The surface this nanobody covers on its target, a YCII-related domain-containing protein, is a helical stretch and the neighboring strands. Its CDR2 and framework lie along the helical part, while CDR3 reaches the strands. All structures and binding effects described here are computed, not measured.

Target sequence: MKYVLMFVDTEEFQKEMAAMTDEERARAIRQVEQWFADHADKIGAGSKLQSPDTATTVRLPRDGGEPVITDGPFVEGKEVVSGFCEIEVADLDEALRMVRTWPACPTVEIRPVQTMPPGR

Starting nanobody, numbered sequentially rather than by an antibody scheme: EVQLVESGGGLVQPGRSLTLSCAASGFTVSDALMTWYRQAPGKQRELVAFISSLSINYADSVKGRFTISRDNAKNSIYLQMNSLRPEDTALYYCAAKNLSFLGGGGFRIYWGQGTQVTVSS

Co-folded model of the target and the binder:
């Protein structure tokens, strides 16, 4: 089964990262490298995203009128999506075991990917 | 395109040494998390060692016997395998994950085809 992992940074986690010494930051990166190495056969494509202040949000009126374009992410709040990847695992229980060892941001959303029905 | 080509596998006696090579093209190995895996028949693939710009790590079963290294001029990584044992018999794979630390860009994990190591008398 395919899932998307959405990695979510909290404001508190971002402050913790900004306050890290060079040694603490290097240790944190090594833990993430270990996680990717441990699970590499289950990990598909993904991306690290830029800061949410680089986002552009477009809201399309239902009546086809002029789009509303704003700077920033569409979600109001202190939590921001910082990255994502696809995973291929047997079931949600395997996804949960994998994510339980994630060493970085405190929130990870696991979302099943909608699959196409078998072809005919 | 990205390619990883392993070489250096073969048949060796217990206690002997081999050096595996993984030549990369399409990216710079110093900018990636480079990993050796192995898979014995009927077993799950297992992590052997990895190297990045920040770290080197080994599986407990190979610590003190295997050494991973990187040659940036040849865009290659190596696995020096000393004191080989029959349980080291496996197909050895090189893998790469590109690092996206400077904002933007997708990542994925690239795999080589593998090189066979057989340790037997």
């Amino acid at each position: 089964m395919k899932y998307v992992l959405m990695f979510v940074d909290t404001e508190e986690f971002q402050k913790e990262m900004a306050a890290m010494t060079d040694e603490e930051r290097a240790r944190a990166i090594r833990q993430v490298e270990q996680w990717f190495a441990d699970h590499a056969d289950k990990i598909g494509a993904g991306s690290k995203l830029q800061s949410p202040d680089t986002a552009t949000t477009v809201r399309l009126p239902r009546d086809g009128g002029e789009p509303v374009i704003t700077d920033g992410p569409f979600v109001e709040g202190k939590e921001v999506v910082s990255g994502f990847c696809e995973i291929e695992v047997a079931d949600l229980d395997e996804a949960l075991r994998m994510v339980r060892t994630w060493p970085a941001c405190p929130t990870v959303e696991i979302r099943p990917v909608q699959t196409m029905p078998p072809g005919r | 395109e990205v390619q990883l080509v392993e070489s250096g596998g073969g048949l060796v006696q217990p206690g002997r040494s081999l050096t595996l090579s993984c030549a990369a093209s399409g990216f710079t190995v110093s900018d990636a998390l480079m990993t050796w895996y192995r898979q014995a028949p009927g077993k799950q693939r297992e992590l052997v060692a990895f190297i990045s710009s920040l770290s080197i790590n080994y599986a407990d079963s190979v610590k003190g016997r295997f050494t991973i290294s990187r040659d940036n001029a040849k865009n290659s990584i190596y696995l020096q395998m000393n004191s080989l044992r029959p349980e080291d018999t496996a197909l050895y794979y090189c893998a790469a994950k590109n690092l996206s630390f400077l904002g933007g860009g997708g990542f994925r994990i690239y795999w080589g085809q593998g090189t066979q190591v057989t340790v037997s008398s």

Each candidate is compared with the parent sequence, the best design up to that point.

What does F107L do in CDR3? Predicted affinity is far lower. The phenylalanine rests against target F36, G46, S47 and C85 and forms a backbone hydrogen bond with G46. With leucine, the nanobody cannot be placed reliably, perhaps because the smaller side chain underfills this site.

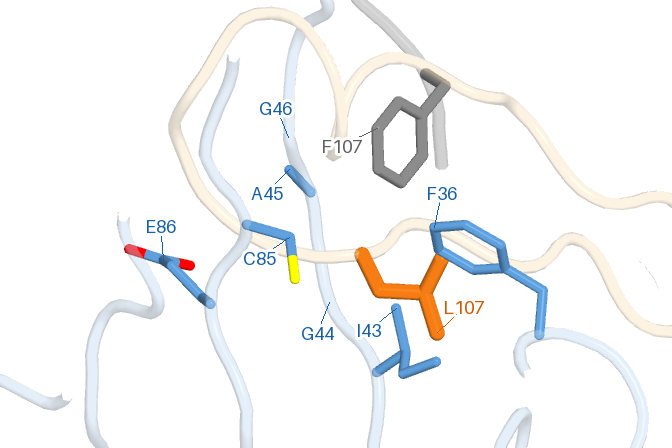
F107L overlaid on the parent pose, with the old side chain gray, the new one orange, and target residues including F36, G46 and C85 blue. These views use one predicted model apiece and draw its polar contacts as dashes; the description keeps to bonds found in a majority of the models.

How does the neighboring substitution G106P fare? It lowers predicted affinity sharply. The glycine only grazes target G46 and S47, and the proline candidate has no dependable pose, so the contacts leave the loss unexplained.

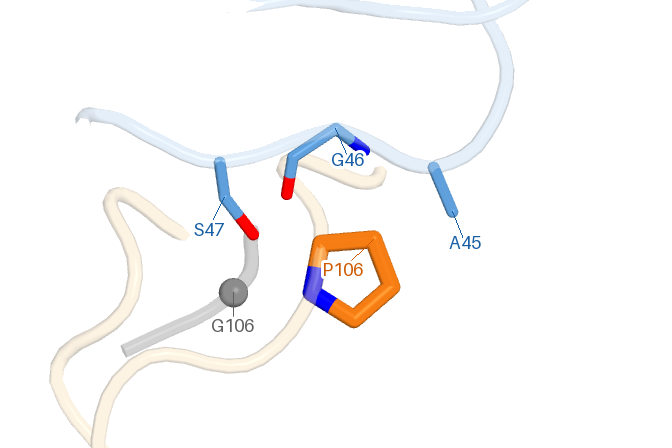
G106P overlaid on the parent pose, beside target A45, G46 and S47.

What about G106R? Predicted affinity is again much lower. A long, charged side chain replaces the glycine near target G46 and S47. It may be hard to accommodate, though the binding mode is too uncertain to tell.

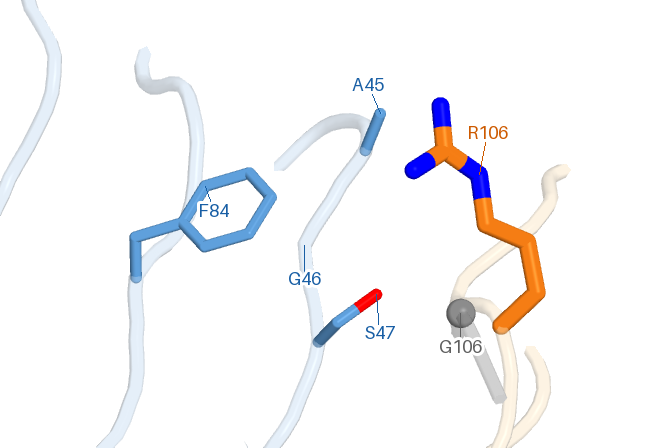
G106R with target A45, G46, S47 and F84.

How does F107Y compare? This candidate has far lower predicted affinity and no reliable placement. Tyrosine adds only a hydroxyl, which suggests that the largely nonpolar site by target F36 and C85 tolerates a polar tip poorly.

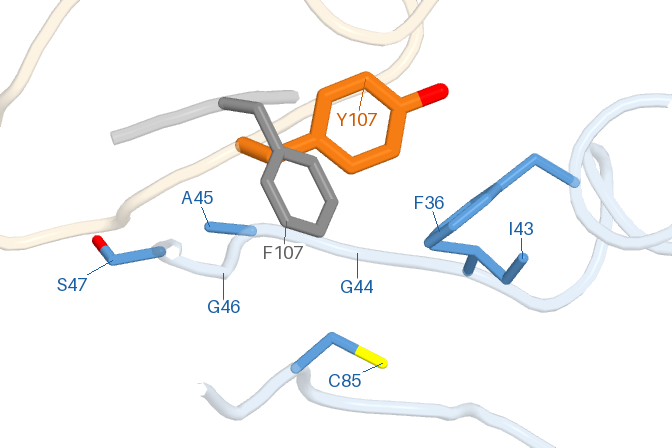
F107Y overlaid on the parent pose, near target F36, G46, S47 and C85.

What follows from S100M/G104S in CDR3? Much lower predicted affinity, so the starting design remains the parent sequence. Binder S100 brushes target K48, and binder G104 has no lasting contact. Without a trustworthy pose for the pair, the cause is unclear.

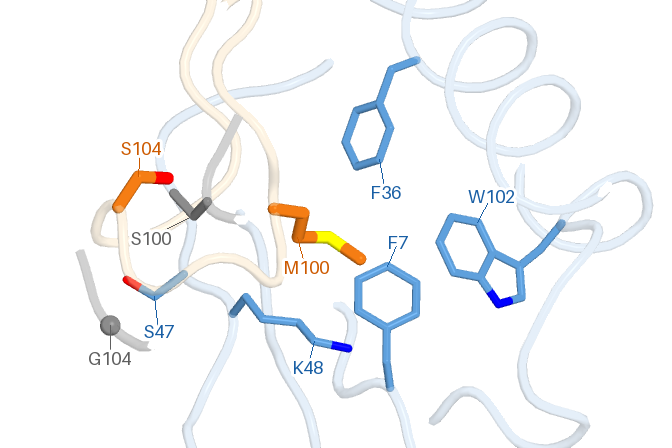
S100M/G104S overlaid on the parent pose, with target F7, F36, S47, K48 and W102.

What does S55Q/K97L do across CDR2 and CDR3? Predicted affinity is far higher, and this becomes the parent sequence. Like serine, binder Q55 lies against target R30 and hydrogen-bonds to E33, but the longer side chain also bonds to the R30 backbone. Binder L97 keeps the lysine's contact with target F36 without its charge, plausibly suiting that aromatic ring. Binder F101 also gains contact with target K48. This candidate alone cannot divide the credit between the substitutions.

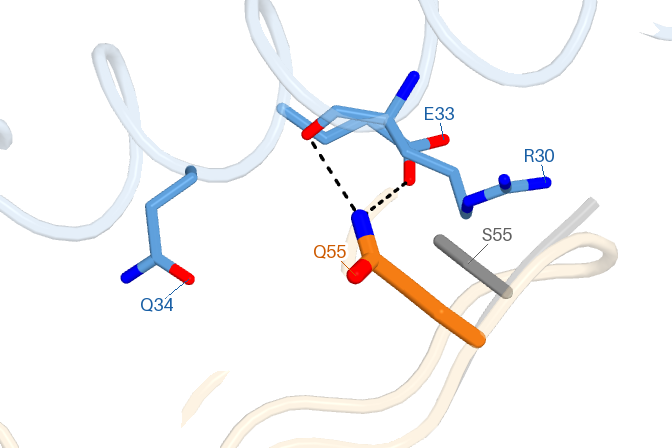
S55Q with target R30, E33 and Q34.

How does F101E/G105F in CDR3 perform? Its predicted affinity is far lower. Glutamate gives up the packing of binder F101 against target F36 and K48. Binder F105 reaches target M17, R25 and A28 but loses the glycine's backbone hydrogen bond with K48. The nanobody shifts, rearranging its contacts along the helix, and the new packing apparently fails to compensate.

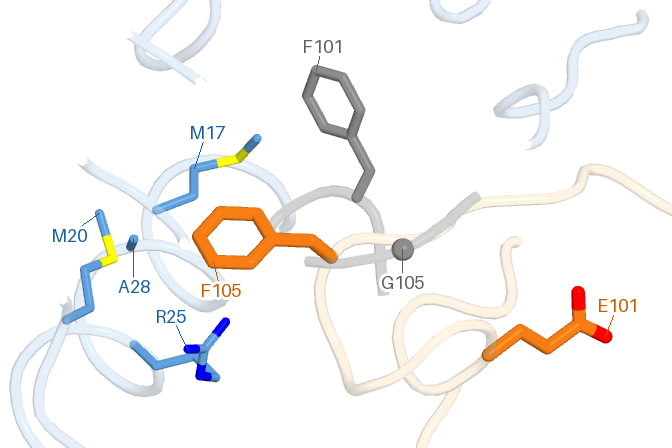
F101E/G105F near target M17, M20, R25 and A28, with the parent overlaid on the new pose.

What happens with S52G/F107W? Predicted affinity comes out lower. In CDR2, glycine loses the serine's hydrogen bond to target E33, although binder S53 now bonds there. The CDR3 tryptophan keeps the phenylalanine's contacts and adds target K48, while binder L54 and F101 lose target R30 and K48, respectively. Either substitution could be responsible.

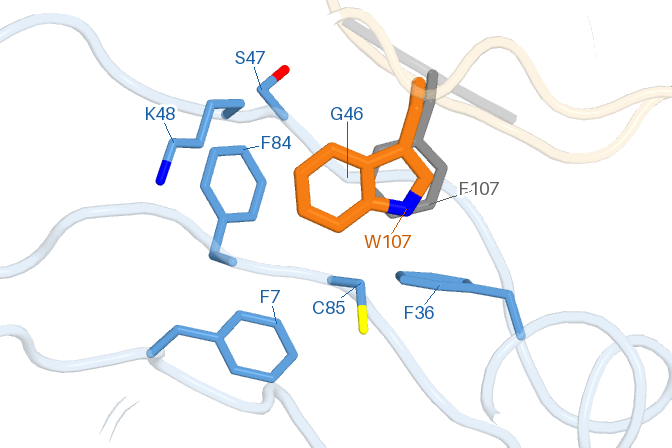
F107W among target residues including F36, G46, K48 and C85.

And S52R/N57Y, both in CDR2? The result is much lower predicted affinity. Binder S52 and N57 hydrogen-bond to target E33 and Q34, respectively. Their bulkier replacements yield no credible pose, possibly because they crowd the helix.

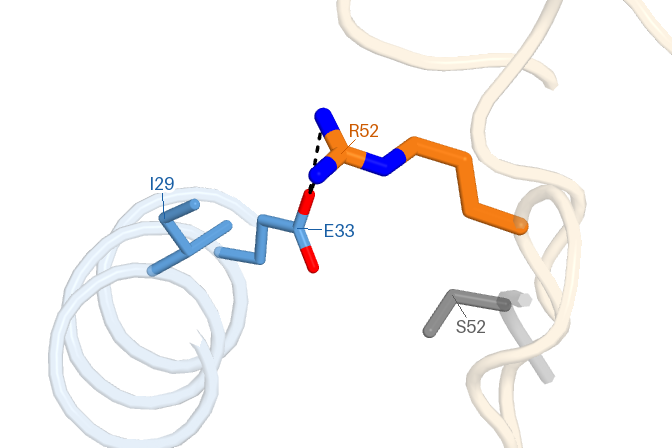
S52R with target I29 and E33.

Where does L54P/I109V leave the design? Predicted affinity is far lower. In CDR2, L54 packs against target I29 and R30, whereas proline holds no steady contact. In CDR3, valine still meets target A40 and I43. The lost leucine packing is the likelier cause, though it is not isolated.

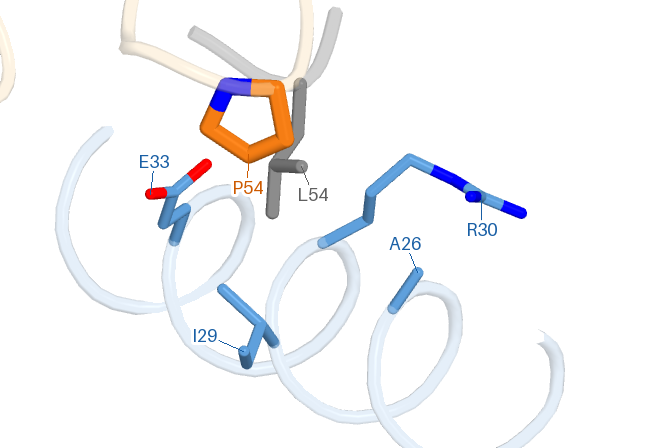
L54P with target A26, I29, R30 and E33.

What does G106P do in the current parent sequence? Predicted affinity is higher, and the substitution is carried forward. Proline skims target G46 and S47 just as glycine does, and binder F101 loses target K48, so contacts do not explain the gain. Proline may stiffen CDR3 in a useful shape, but only in a suitable background, since it is strongly unfavorable without S55Q/K97L.

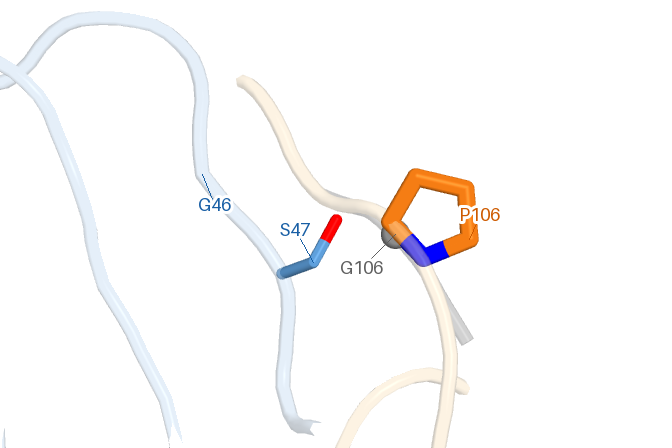
G106P with target G46 and S47.

How does the adjacent G105D fare? It gives far lower predicted affinity. Aspartate loses the backbone hydrogen bond to target K48 and finds no steady partner, while binder F101 leaves target F36. The bond may require a backbone shape that glycine adopts most easily.

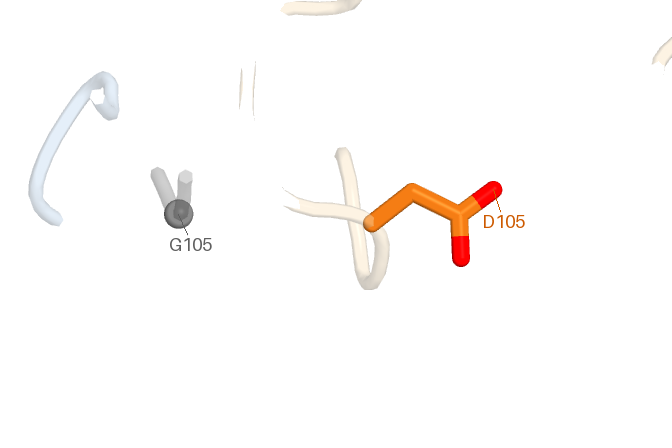
G105D, with the parent overlaid on the new pose.

What is the effect of F50S in CDR2? Predicted affinity is much lower. The phenylalanine covers target Q34 and A37, while serine makes no lasting contact, probably because it is too short to reach the helix.

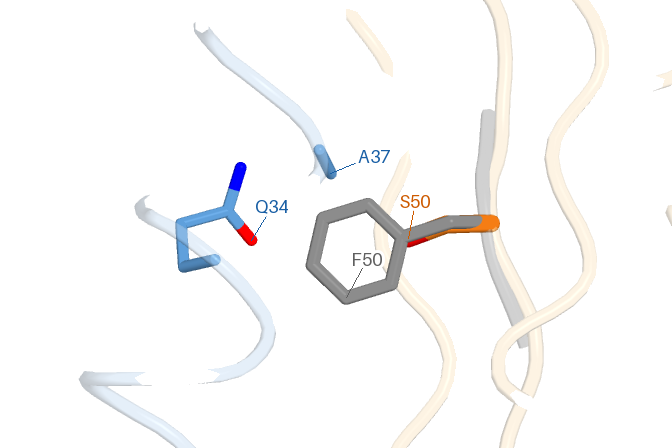
F50S with target Q34 and A37.

What if Q55S restores the original CDR2 residue? The reversion lowers predicted affinity. Serine still touches target R30 and bonds to E33, but the hydrogen bond to the R30 backbone disappears. This isolates a contribution from binder Q55, most likely its longer reach, while that of K97L remains unknown.

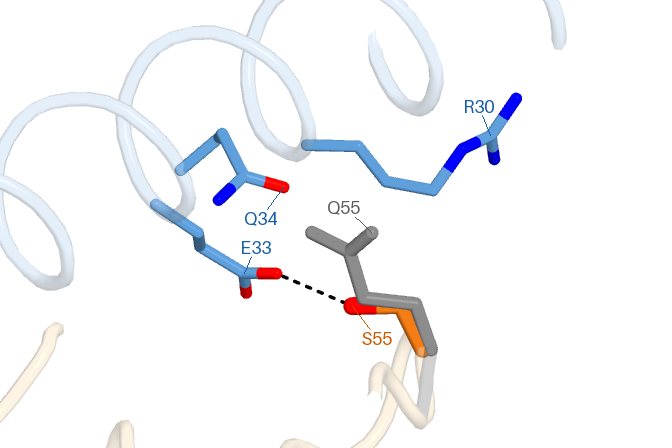
Q55S with target R30, E33 and Q34.

How does L102F in CDR3 compare? Its predicted affinity is lower. Leucine lightly touches target I29 and K48. Phenylalanine settles more fully against I29, but binder R108 loses target A45, suggesting that the ring disturbs another part of the loop.

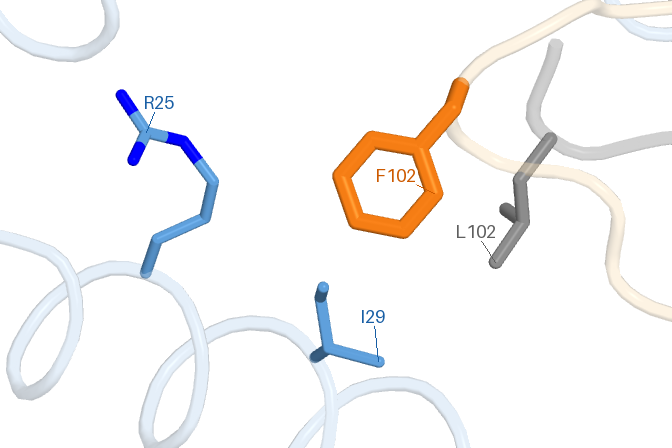
L102F near target R25 and I29, with the parent overlaid on the new pose.

What comes of L54E/G105Y, in CDR2 and CDR3? Predicted affinity is far lower. Glutamate keeps the leucine's contacts with target I29 and R30 but loses A26. Tyrosine merely grazes target K48, without glycine's backbone hydrogen bond, and binder R108 leaves target A45. The two effects cannot be separated, but every replacement tried for binder G105 loses that bond.

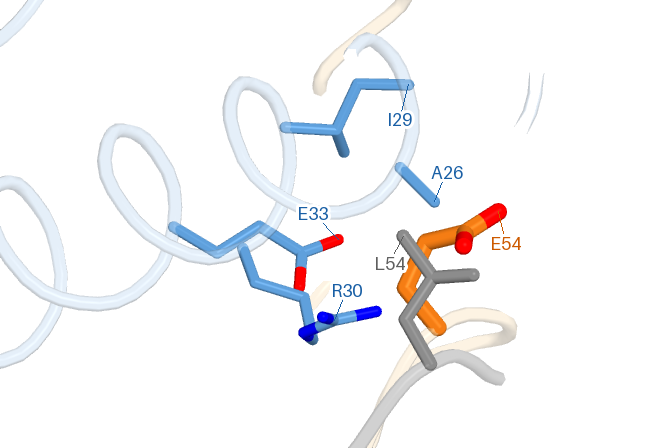
L54E with target A26, I29, R30 and E33.

The best design overall is S55Q/K97L/G106P, with a confidently modelled interface and far higher predicted affinity than the start.

Final sequence: EVQLVESGGGLVQPGRSLTLSCAASGFTVSDALMTWYRQAPGKQRELVAFISSLQINYADSVKGRFTISRDNAKNSIYLQMNSLRPEDTALYYCAALNLSFLGGGPFRIYWGQGTQVTVSS

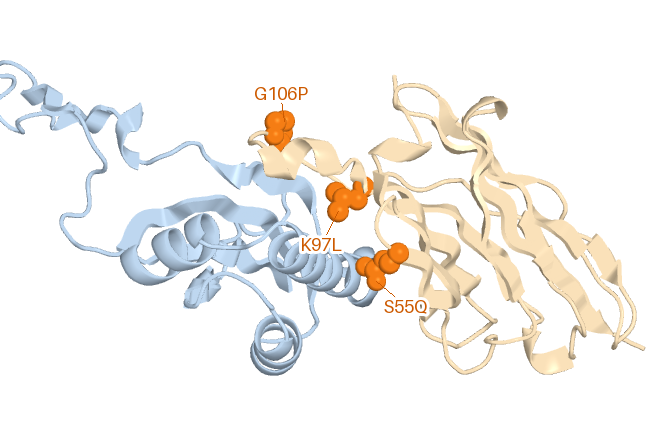
The final complex, with the target pale blue, the binder pale orange and the S55Q/K97L/G106P side chains as orange spheres.

Along the target's helical stretch, the predictions favor nonpolar packing combined with neutral hydrogen-bonding side chains. Binder F50 covers target Q34 and A37, and binder L54 covers target A26, I29 and R30. Binder S52 and Q55 bond to target E33, with the glutamine also reaching the R30 backbone. Binder Y37, L47 and W111 add framework contacts around target A37 and A40, although no candidate varies them.

In CDR3, the predictions favor phenylalanine at 107 between target F36 and the strands, and glycine at 105 for the backbone bond to target K48. The best design also sets nonpolar L97 and F101 against target F36, and proline at 106 helps once S55Q/K97L is present. The predictions argue against replacing binder G105 or F107, shrinking F50 or enlarging L102. Less certainly, because those substitutions come in pairs, they also disfavor bulk at binder 52 and 57 and acidic residues at 54 and 101.